Designing a minibinder for a Microvirga plasmid replication protein C domain

How can a small helical protein cover a greasy surface while also satisfying the charged side chains around it? That is the problem posed by this site, where hydrophobic helices lie beside an acidic loop and exposed arginines. The target is a plasmid replication protein C C-terminal domain-containing protein from Microvirga, possibly just one domain of it, and the binder has 72 residues.

Target: MILEACPTLSDYPEPIEDVSDIVAAGRYLRGSLGANESAWNEAVAEIGLVRAAVTVIYVLQLYDDDVSSGEGRIKNPGGYFRAMARLVKAGKIDLSVELLAMRRRRMS

Starting binder: MSKTMFNLVAALIIQENAEKFLKENPGKTMEEKKKEFVEEGKKKHAKELAKLSKEQQKKVVKMAKQMIEILN

Folding the sequences together gives this model.
């Protein structure tokens, strides 16, 4: 498995091969963000299970990058997740575009 | 593109298409929805699918069926 854009997924112990795996990874990794069940349920209601799970994965990678850089821009990753889900709902963020941009940054 | 990145991006695209399909096709059985969504996707996106490997095409079909089940 190549995790070039989202190296944090290497800490997730199961392979991510299909939609069920994506949802399971999102549910599991939510705890790493400190996002409570309410935040997860709200995101699922707004953007659906799959987008909610991908949002968890994306935010977790942003948070890990922020910690590793020492910049500390993300002080509340659970709150950041809620805000990101709202932007996705509003159409202001396209998760596909963001994932591909993240991959591009890491491959340069 | 890595396999994981392909899977994440494919799932997002398939979710969007499945949401539209389900809204437009109420009242059908689960099996009808899965079969028809896959067939519609193959026709509508034939050019894009032809660019994918056989393995990737098989995975997209599997994910489309899963998406209908999850979103239904």
């Amino acid at each position: 498995m190549i995790l070039e854009a989202c190296p944090t997924l290497s800490d997730y112990p199961e392979p991510i091969e299909d939609v069920s795996d994506i949802v399971a990874a999102g549910r599991y990794l939510r705890g790493s963000l400190g996002a409570n069940e309410s935040a997860w349920n709200e995101a699922v209601a707004e953007i659906g299970l799959v987008r909610a799970a991908v949002t968890v994965i994306y935010v977790l990678q942003l948070y890990d990058d922020d910690v590793s850089s020492g910049e500390g821009r993300i002080k509340n990753p659970g709150g950041y997740f809620r805000a990101m889900a709202r932007l996705v709902k509003a159409g202001k963020i396209d998760l596909s575009v963001e994932l591909l941009a993240m991959r591009r940054r890491r491959m340069s | 593109m890595s396999k994981t990145m392909f899977n994440l991006v494919a799932a997002l695209i398939i979710q969007e298409n499945a949401e539209k399909f389900l809204k437009e096709n109420p009242g059908k059985t689960m099996e009808e929805k899965k079969k028809e969504f896959v067939e519609e996707g193959k026709k509508k996106h034939a050019k894009e699918l032809a660019k994918l490997s056989k393995e990737q095409q098989k995975k997209v079909v599997k994910m489309a069926k899963q998406m209908i089940e999850i979103l239904n």

All structures and outcomes here are model predictions that no experiment has checked. Each round edits the template, meaning the best design so far, and is judged against it.

Problem 1. What does Gln15Asp, in the binder's first helix, do?

Solution. The design is far less likely to bind, by the model. Gln15 rests against target Arg51 and hydrogen-bonds to the backbone of Ile47 and Arg51, whereas the Asp variant has no reliable placement. An acid near arginine sounds attractive, but Asp is shorter and lacks the amide donor, so it probably cannot replace those interactions.

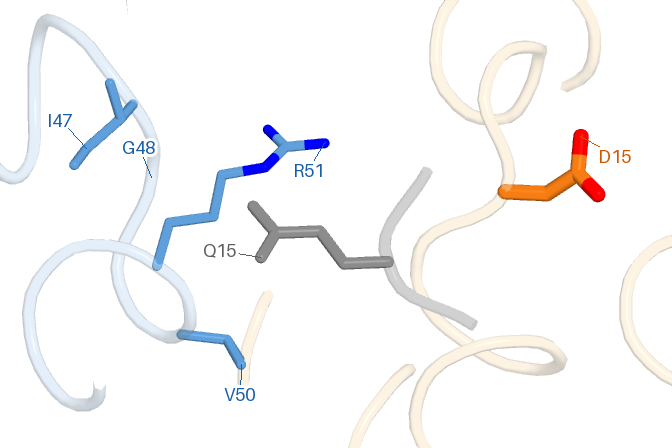
Gln15Asp laid onto the template's pose near target Ile47, Val50 and Arg51, with the old side chain gray, the new one orange and target residues blue. In every panel, a dashed line is a polar contact in that particular model; some don't hold up in repeat predictions, and the text doesn't count them.

Problem 2. How does Met1His/Met5Pro/Ala11Val, at the binder's N-terminus and along helix 1, fare?

Solution. The predicted chance of binding hardly moves. Pro5 gives up Met5's packing on target Leu99 and Arg103, His1 loses a faint contact, and Val11 only grazes target Val50. The pose shifts, with binder Gln15 gaining Val50 and binder Asn7 losing its hydrogen bond to Ile16. Gains and losses may cancel, but the edits cannot be judged separately.

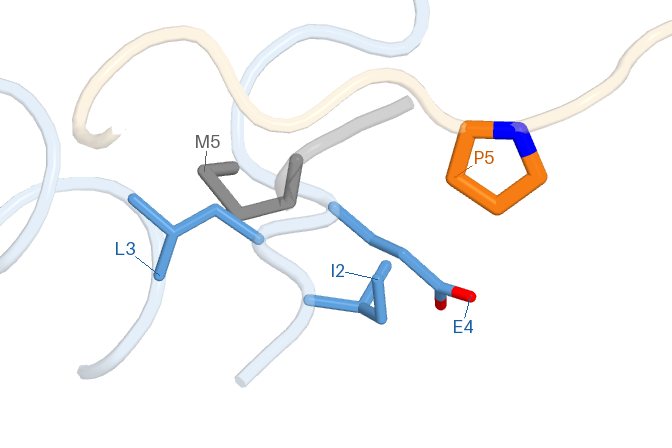
Met5Pro near target Ile2, Leu3 and Glu4, with the old binder laid onto the new pose.

Problem 3. Does Leu22Ile, farther along helix 1, matter?

Solution. By the model, binding is about as likely as before. Neither isomer keeps in contact with the target, and a salt bridge appearing between binder Lys59 and target Glu17 brings no clear benefit.

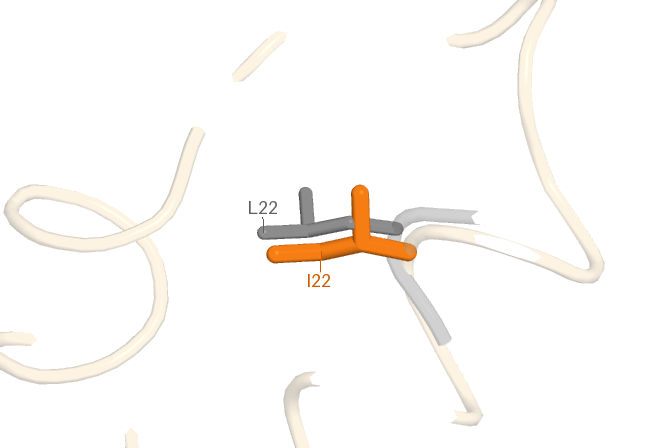
Leu22Ile, with no target residue near enough to draw.

Problem 4. What follows from Leu8Met/Glu16Lys/Met67Phe, spanning helices 1 and 3?

Solution. The model finds this design more likely to bind, and it becomes the template. Met8 keeps leucine's contacts with target Ile22, Ile57 and Leu99 and adds Val54. Phe67 covers target Val19 and Val50, as methionine does, with a more rigid side chain. Lys16 lies at the margin near target Arg51 and Asp94, where its charge might suit the aspartate. The gain comes despite binder Gln15 losing its hydrogen bond to Arg51 and binder Gln66 losing hold of Asp18. No single edit can claim the credit.

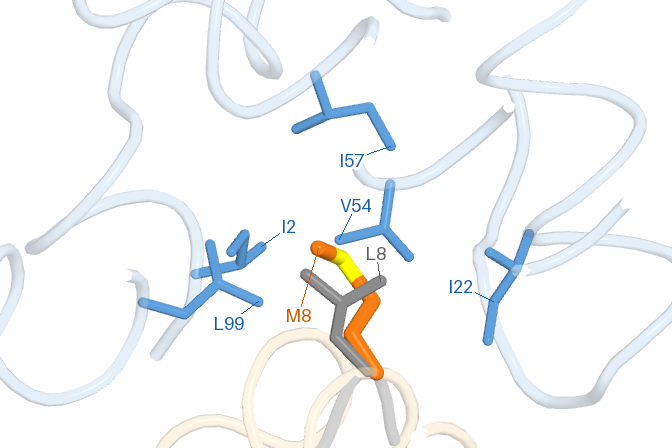
Leu8Met among target Ile2, Ile22, Val54, Ile57 and Leu99.

Problem 5. What is the effect of Ala10Ser in helix 1?

Solution. Binding becomes less likely in the model. Neither residue makes a lasting target contact, so the interface offers no explanation. Serine's weaker preference for helices is one possible cause.

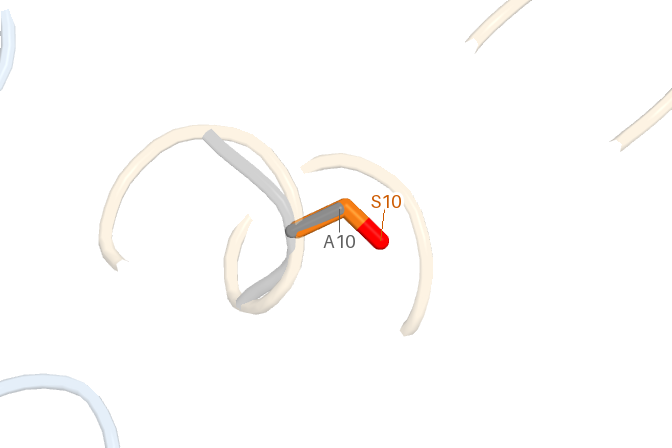
Ala10Ser, with no target residue within drawing range.

Problem 6. How does the design respond to Glu39Ala in helix 2?

Solution. Its modelled prospects of binding are essentially unchanged. Both side chains stay clear of the target, and this charge appears dispensable.

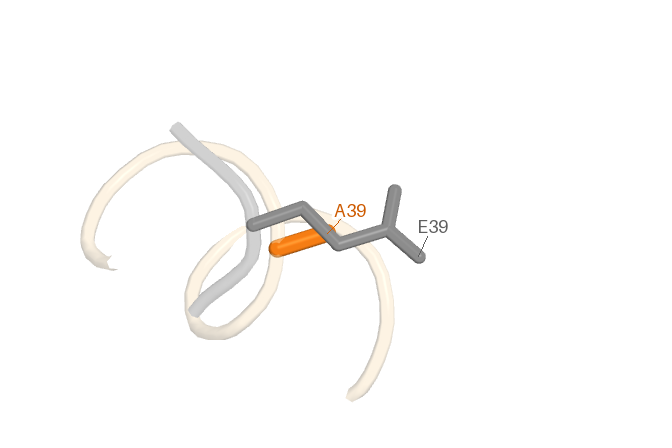
Glu39Ala, with no target residue close enough to show.

Problem 7. What happens with Asn7Val, early in helix 1?

Solution. This variant is more likely to bind, by the model, and takes over as the template. Asn7 hydrogen-bonds to the backbone of target Ile16 and Glu17. Valine cannot, but it nestles against Ile16, Glu17, Asp18 and Ile22. Binder Lys59 also gains contact with Glu17, and binder Lys62 and Met63 with Asp18. Nonpolar packing beside the isoleucines seems worth more here than the hydrogen bonds it replaces.

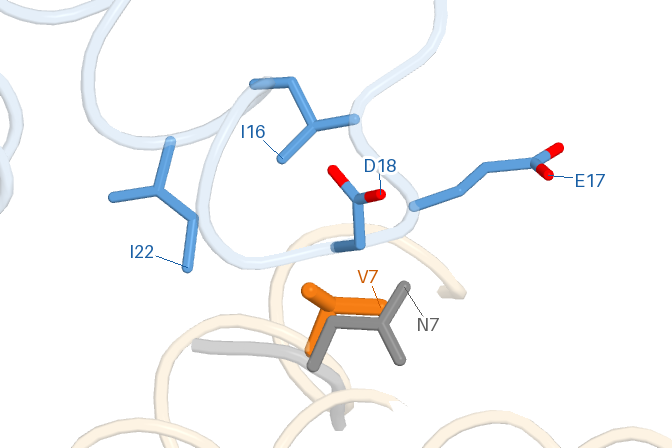
Asn7Val beside target Ile16, Glu17, Asp18 and Ile22.

Problem 8. What comes of Lys59Leu in helix 3?

Solution. The edit makes predicted binding less likely. Lys59 lies against target Glu17, while leucine touches Asp18 instead, and binder Gln66 loses its packing on Asp18. A positive side chain plausibly suits this acidic loop better than a hydrocarbon does.

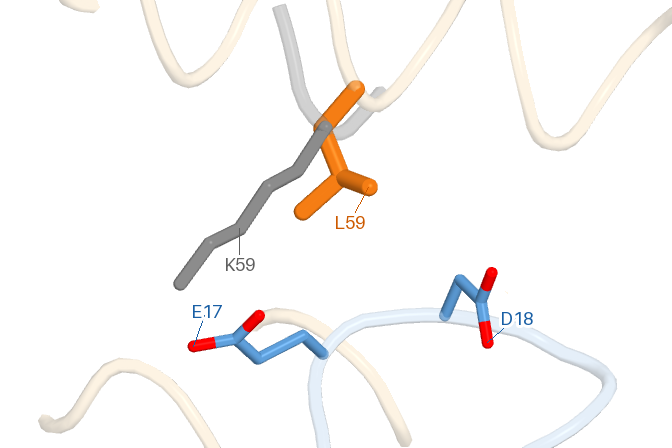
Lys59Leu next to target Glu17 and Asp18.

Problem 9. How does Met8Leu, restoring the starting residue in helix 1, compare?

Solution. The model rates the design more likely to bind, making it the new template. Both residues sit against target Ile22, Ile57 and Leu99, and binder Val7 loses its Asp18 contact, so the contacts do not explain the gain. Leucine may fill the space with less flexibility to surrender. This suggests that round 4 owed its gain to Lys16, Phe67 or both, although position 7 has changed since then.

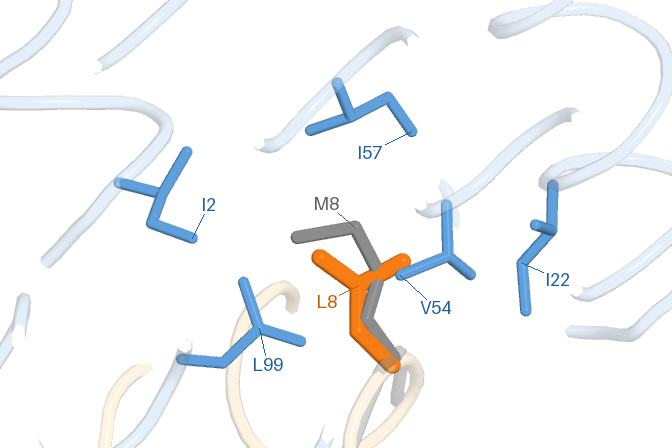
Met8Leu surrounded by target Ile2, Ile22, Val54, Ile57 and Leu99.

Problem 10. What does Gln15Ser do in helix 1?

Solution. The computed likelihood of binding drops sharply. Gln15 leans on target Arg51, while serine keeps no lasting contact, and binder Lys59 and Lys62 lose their packing on the acidic loop. Asp and Ser differ in charge but are both shorter than Gln, which suggests that reach matters here.

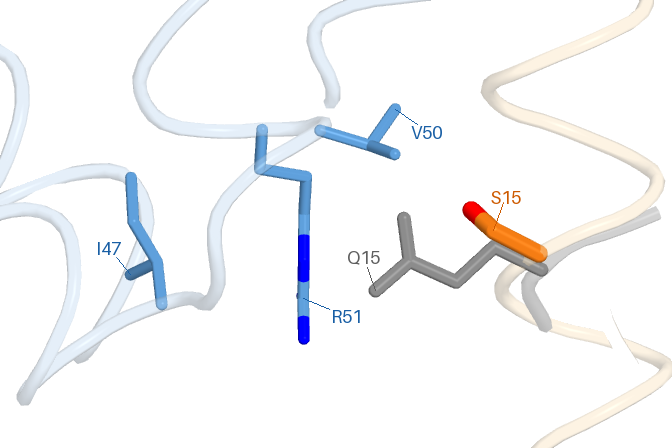
Gln15Ser near target Ile47, Val50 and Arg51.

Problem 11. Does Leu12Ile, in the middle of helix 1, make a difference?

Solution. The model sees binding as roughly equally likely. Either residue fits against target Val54, Leu95 and Ser96, so this mostly nonpolar patch seems to accept both branching patterns.

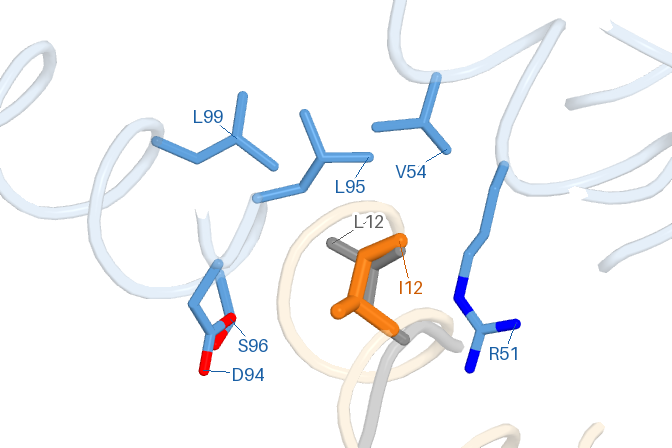
Leu12Ile with target Val54, Leu95, Ser96 and their neighbours.

Problem 12. How does Ile70Trp, near the end of helix 3, turn out?

Solution. The design is much less likely to bind, according to the model. Isoleucine touches target Val19, and tryptophan extends to Leu49 and Val50 as well. However, binder Val7 trades Ile16 for Asp18, and binder Lys59 leaves Glu17. The bulky ring may disturb how the binder sits, costing more than its extra contacts repay.

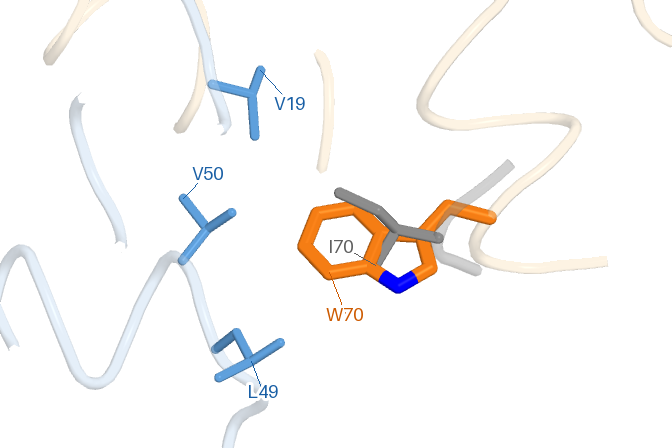
Ile70Trp against target Val19, Leu49 and Val50.

Problem 13. What about Ile70Leu at the same position?

Solution. Predicted binding is about as likely as with the template. Leucine only brushes target Val19 and Val50, where isoleucine sits firmly on Val19. Taken with tryptophan, this suggests that avoiding bulk matters more here than tight packing.

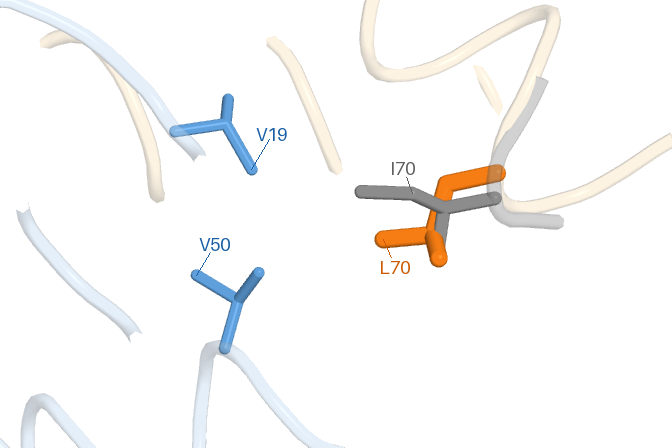
Ile70Leu beside target Val19 and Val50.

Problem 14. What results from Val7Gly in helix 1?

Solution. Binding is far less likely, by the model. Valine's packing on target Ile16, Glu17 and Ile22 gives way to glancing contacts with Pro15, Ile16 and Glu17. The pose shifts: binder Thr4 and Lys59 lose their partners, while binder Met1 finds Ile57 and Gln61, and Met5 finds Met102. Glycine offers neither valine's packing nor asparagine's side-chain hydrogen bonds, and may also loosen the helix.

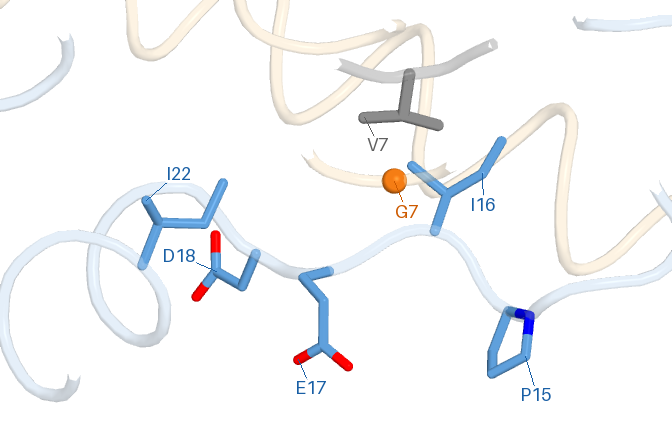
Val7Gly by target Pro15, Ile16, Glu17, Asp18 and Ile22.

Problem 15. How does Gln66Glu in helix 3 fare?

Solution. The model judges it less likely to bind. In the template, Gln66 packs against target Asp18 and Val19 and hydrogen-bonds to both, the latter through its backbone. Glutamate still touches Val19 but loses those bonds and sets a negative charge beside Asp18. Binder Lys59 and Lys62 also lose their packing on the loop. Repulsion probably compounds the loss of the amide.

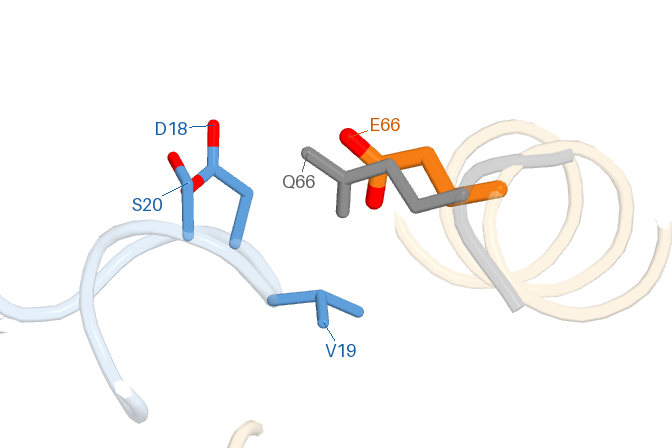
Gln66Glu near target Asp18, Val19 and Ser20.

Problem 16. What does the uncharged edit Gln66Met do?

Solution. Predicted binding is less likely here too. Methionine retains the contact with target Val19 but neither hydrogen bond. Binder Val7 slips from Ile16 to Asp18, and binder Leu8 loses Ile57. Repulsion alone therefore cannot account for this position's preferences.

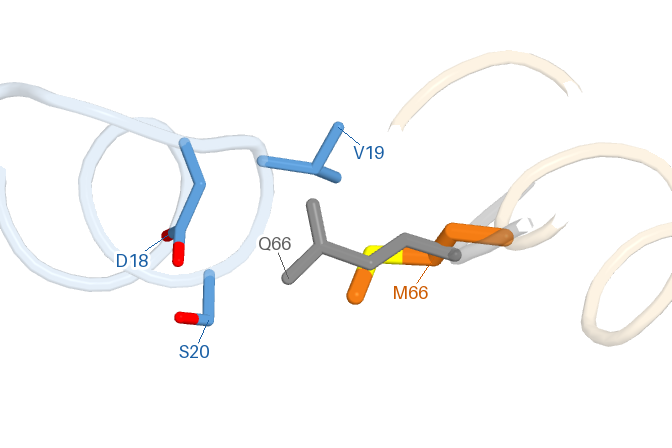
Gln66Met alongside target Asp18, Val19 and Ser20.

Problem 17. And what does the positively charged edit Gln66Lys do?

Solution. By the model, this variant is also less likely to bind. Lysine rests on target Val19 without forming a salt bridge to Asp18, and binder Lys59 and Lys62 again lose their packing. Acidic, nonpolar and basic replacements all forfeit glutamine's hydrogen bonds, pointing to the amide as the useful feature.

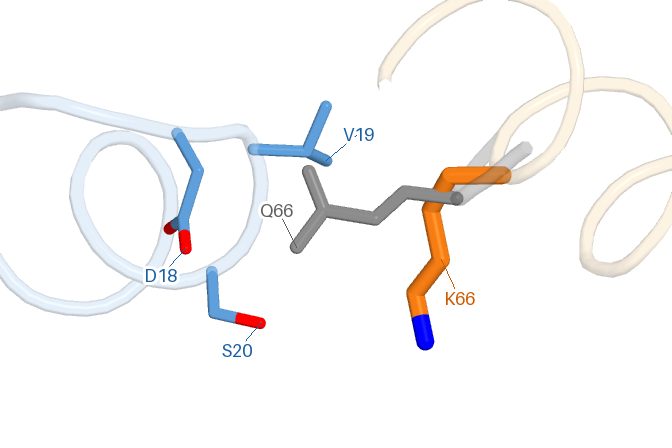
Gln66Lys next to target Asp18, Val19 and Ser20.

Problem 18. What is the effect of Thr4Ile at the start of helix 1?

Solution. The modelled chance of binding stays about level, so the template stands. Isoleucine keeps threonine's contact with target Ile16 and adds Leu9, which binder Met1 also reaches. Extra nonpolar contact at this edge seems to add little.

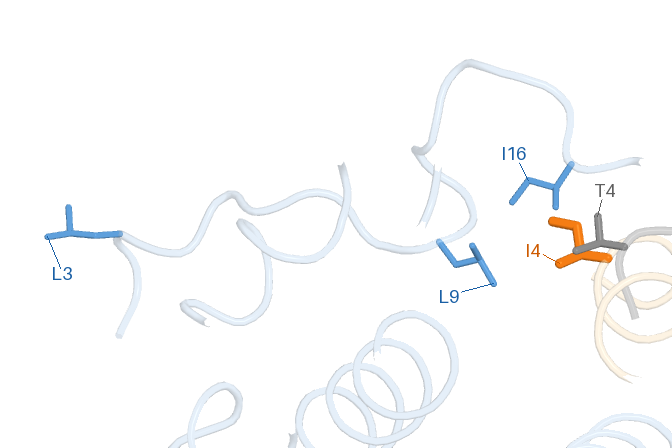
Thr4Ile near target Leu3, Leu9 and Ile16.

The best design comes from round 9 and carries Asn7Val/Glu16Lys/Met67Phe relative to the start. By the model, it is far more likely to bind than the starting binder, and its interface is predicted with confidence.

Final binder: MSKTMFVLVAALIIQKNAEKFLKENPGKTMEEKKKEFVEEGKKKHAKELAKLSKEQQKKVVKMAKQFIEILN

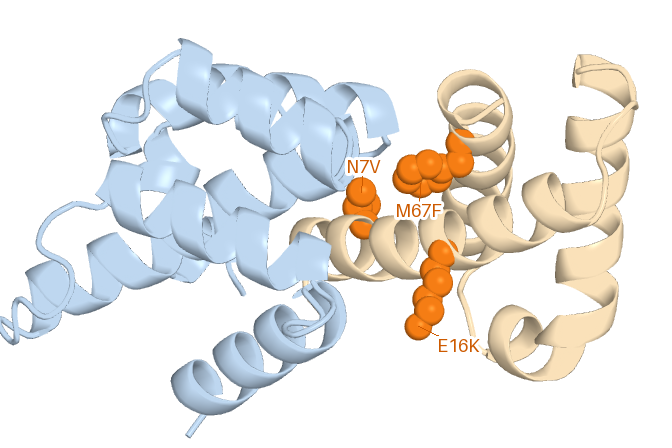
The final complex, with the target pale blue, the binder pale orange and side chains that differ from the start as orange spheres.

For this target, the predictions favor a nonpolar face on binder helix 1: valine at 7 against target Ile16 and Ile22, leucine at 8 against Ile22, Ile57 and Leu99, and leucine or isoleucine at 12 against Val54 and Leu95. Binder Met5 and Val9 extend that face over target Leu99 and Leu100. On helix 3, Phe67 covers target Val19 and Val50, though its benefit is not separated from that of Lys16, and position 70 suits isoleucine or leucine.

Around this core, the predictions favor polar side chains with enough reach. Binder Gln15 lies against target Arg51, with binder Glu19 supplying a salt bridge. Binder Lys59 and Lys62 meet target Glu17 and Asp18, and Gln66 hydrogen-bonds to Asp18 and the Val19 backbone. The model argues against glycine at 7, serine at 10, short side chains at 15, leucine at 59, tryptophan at 70, and exchanging the amide at 66 for a charged or nonpolar group.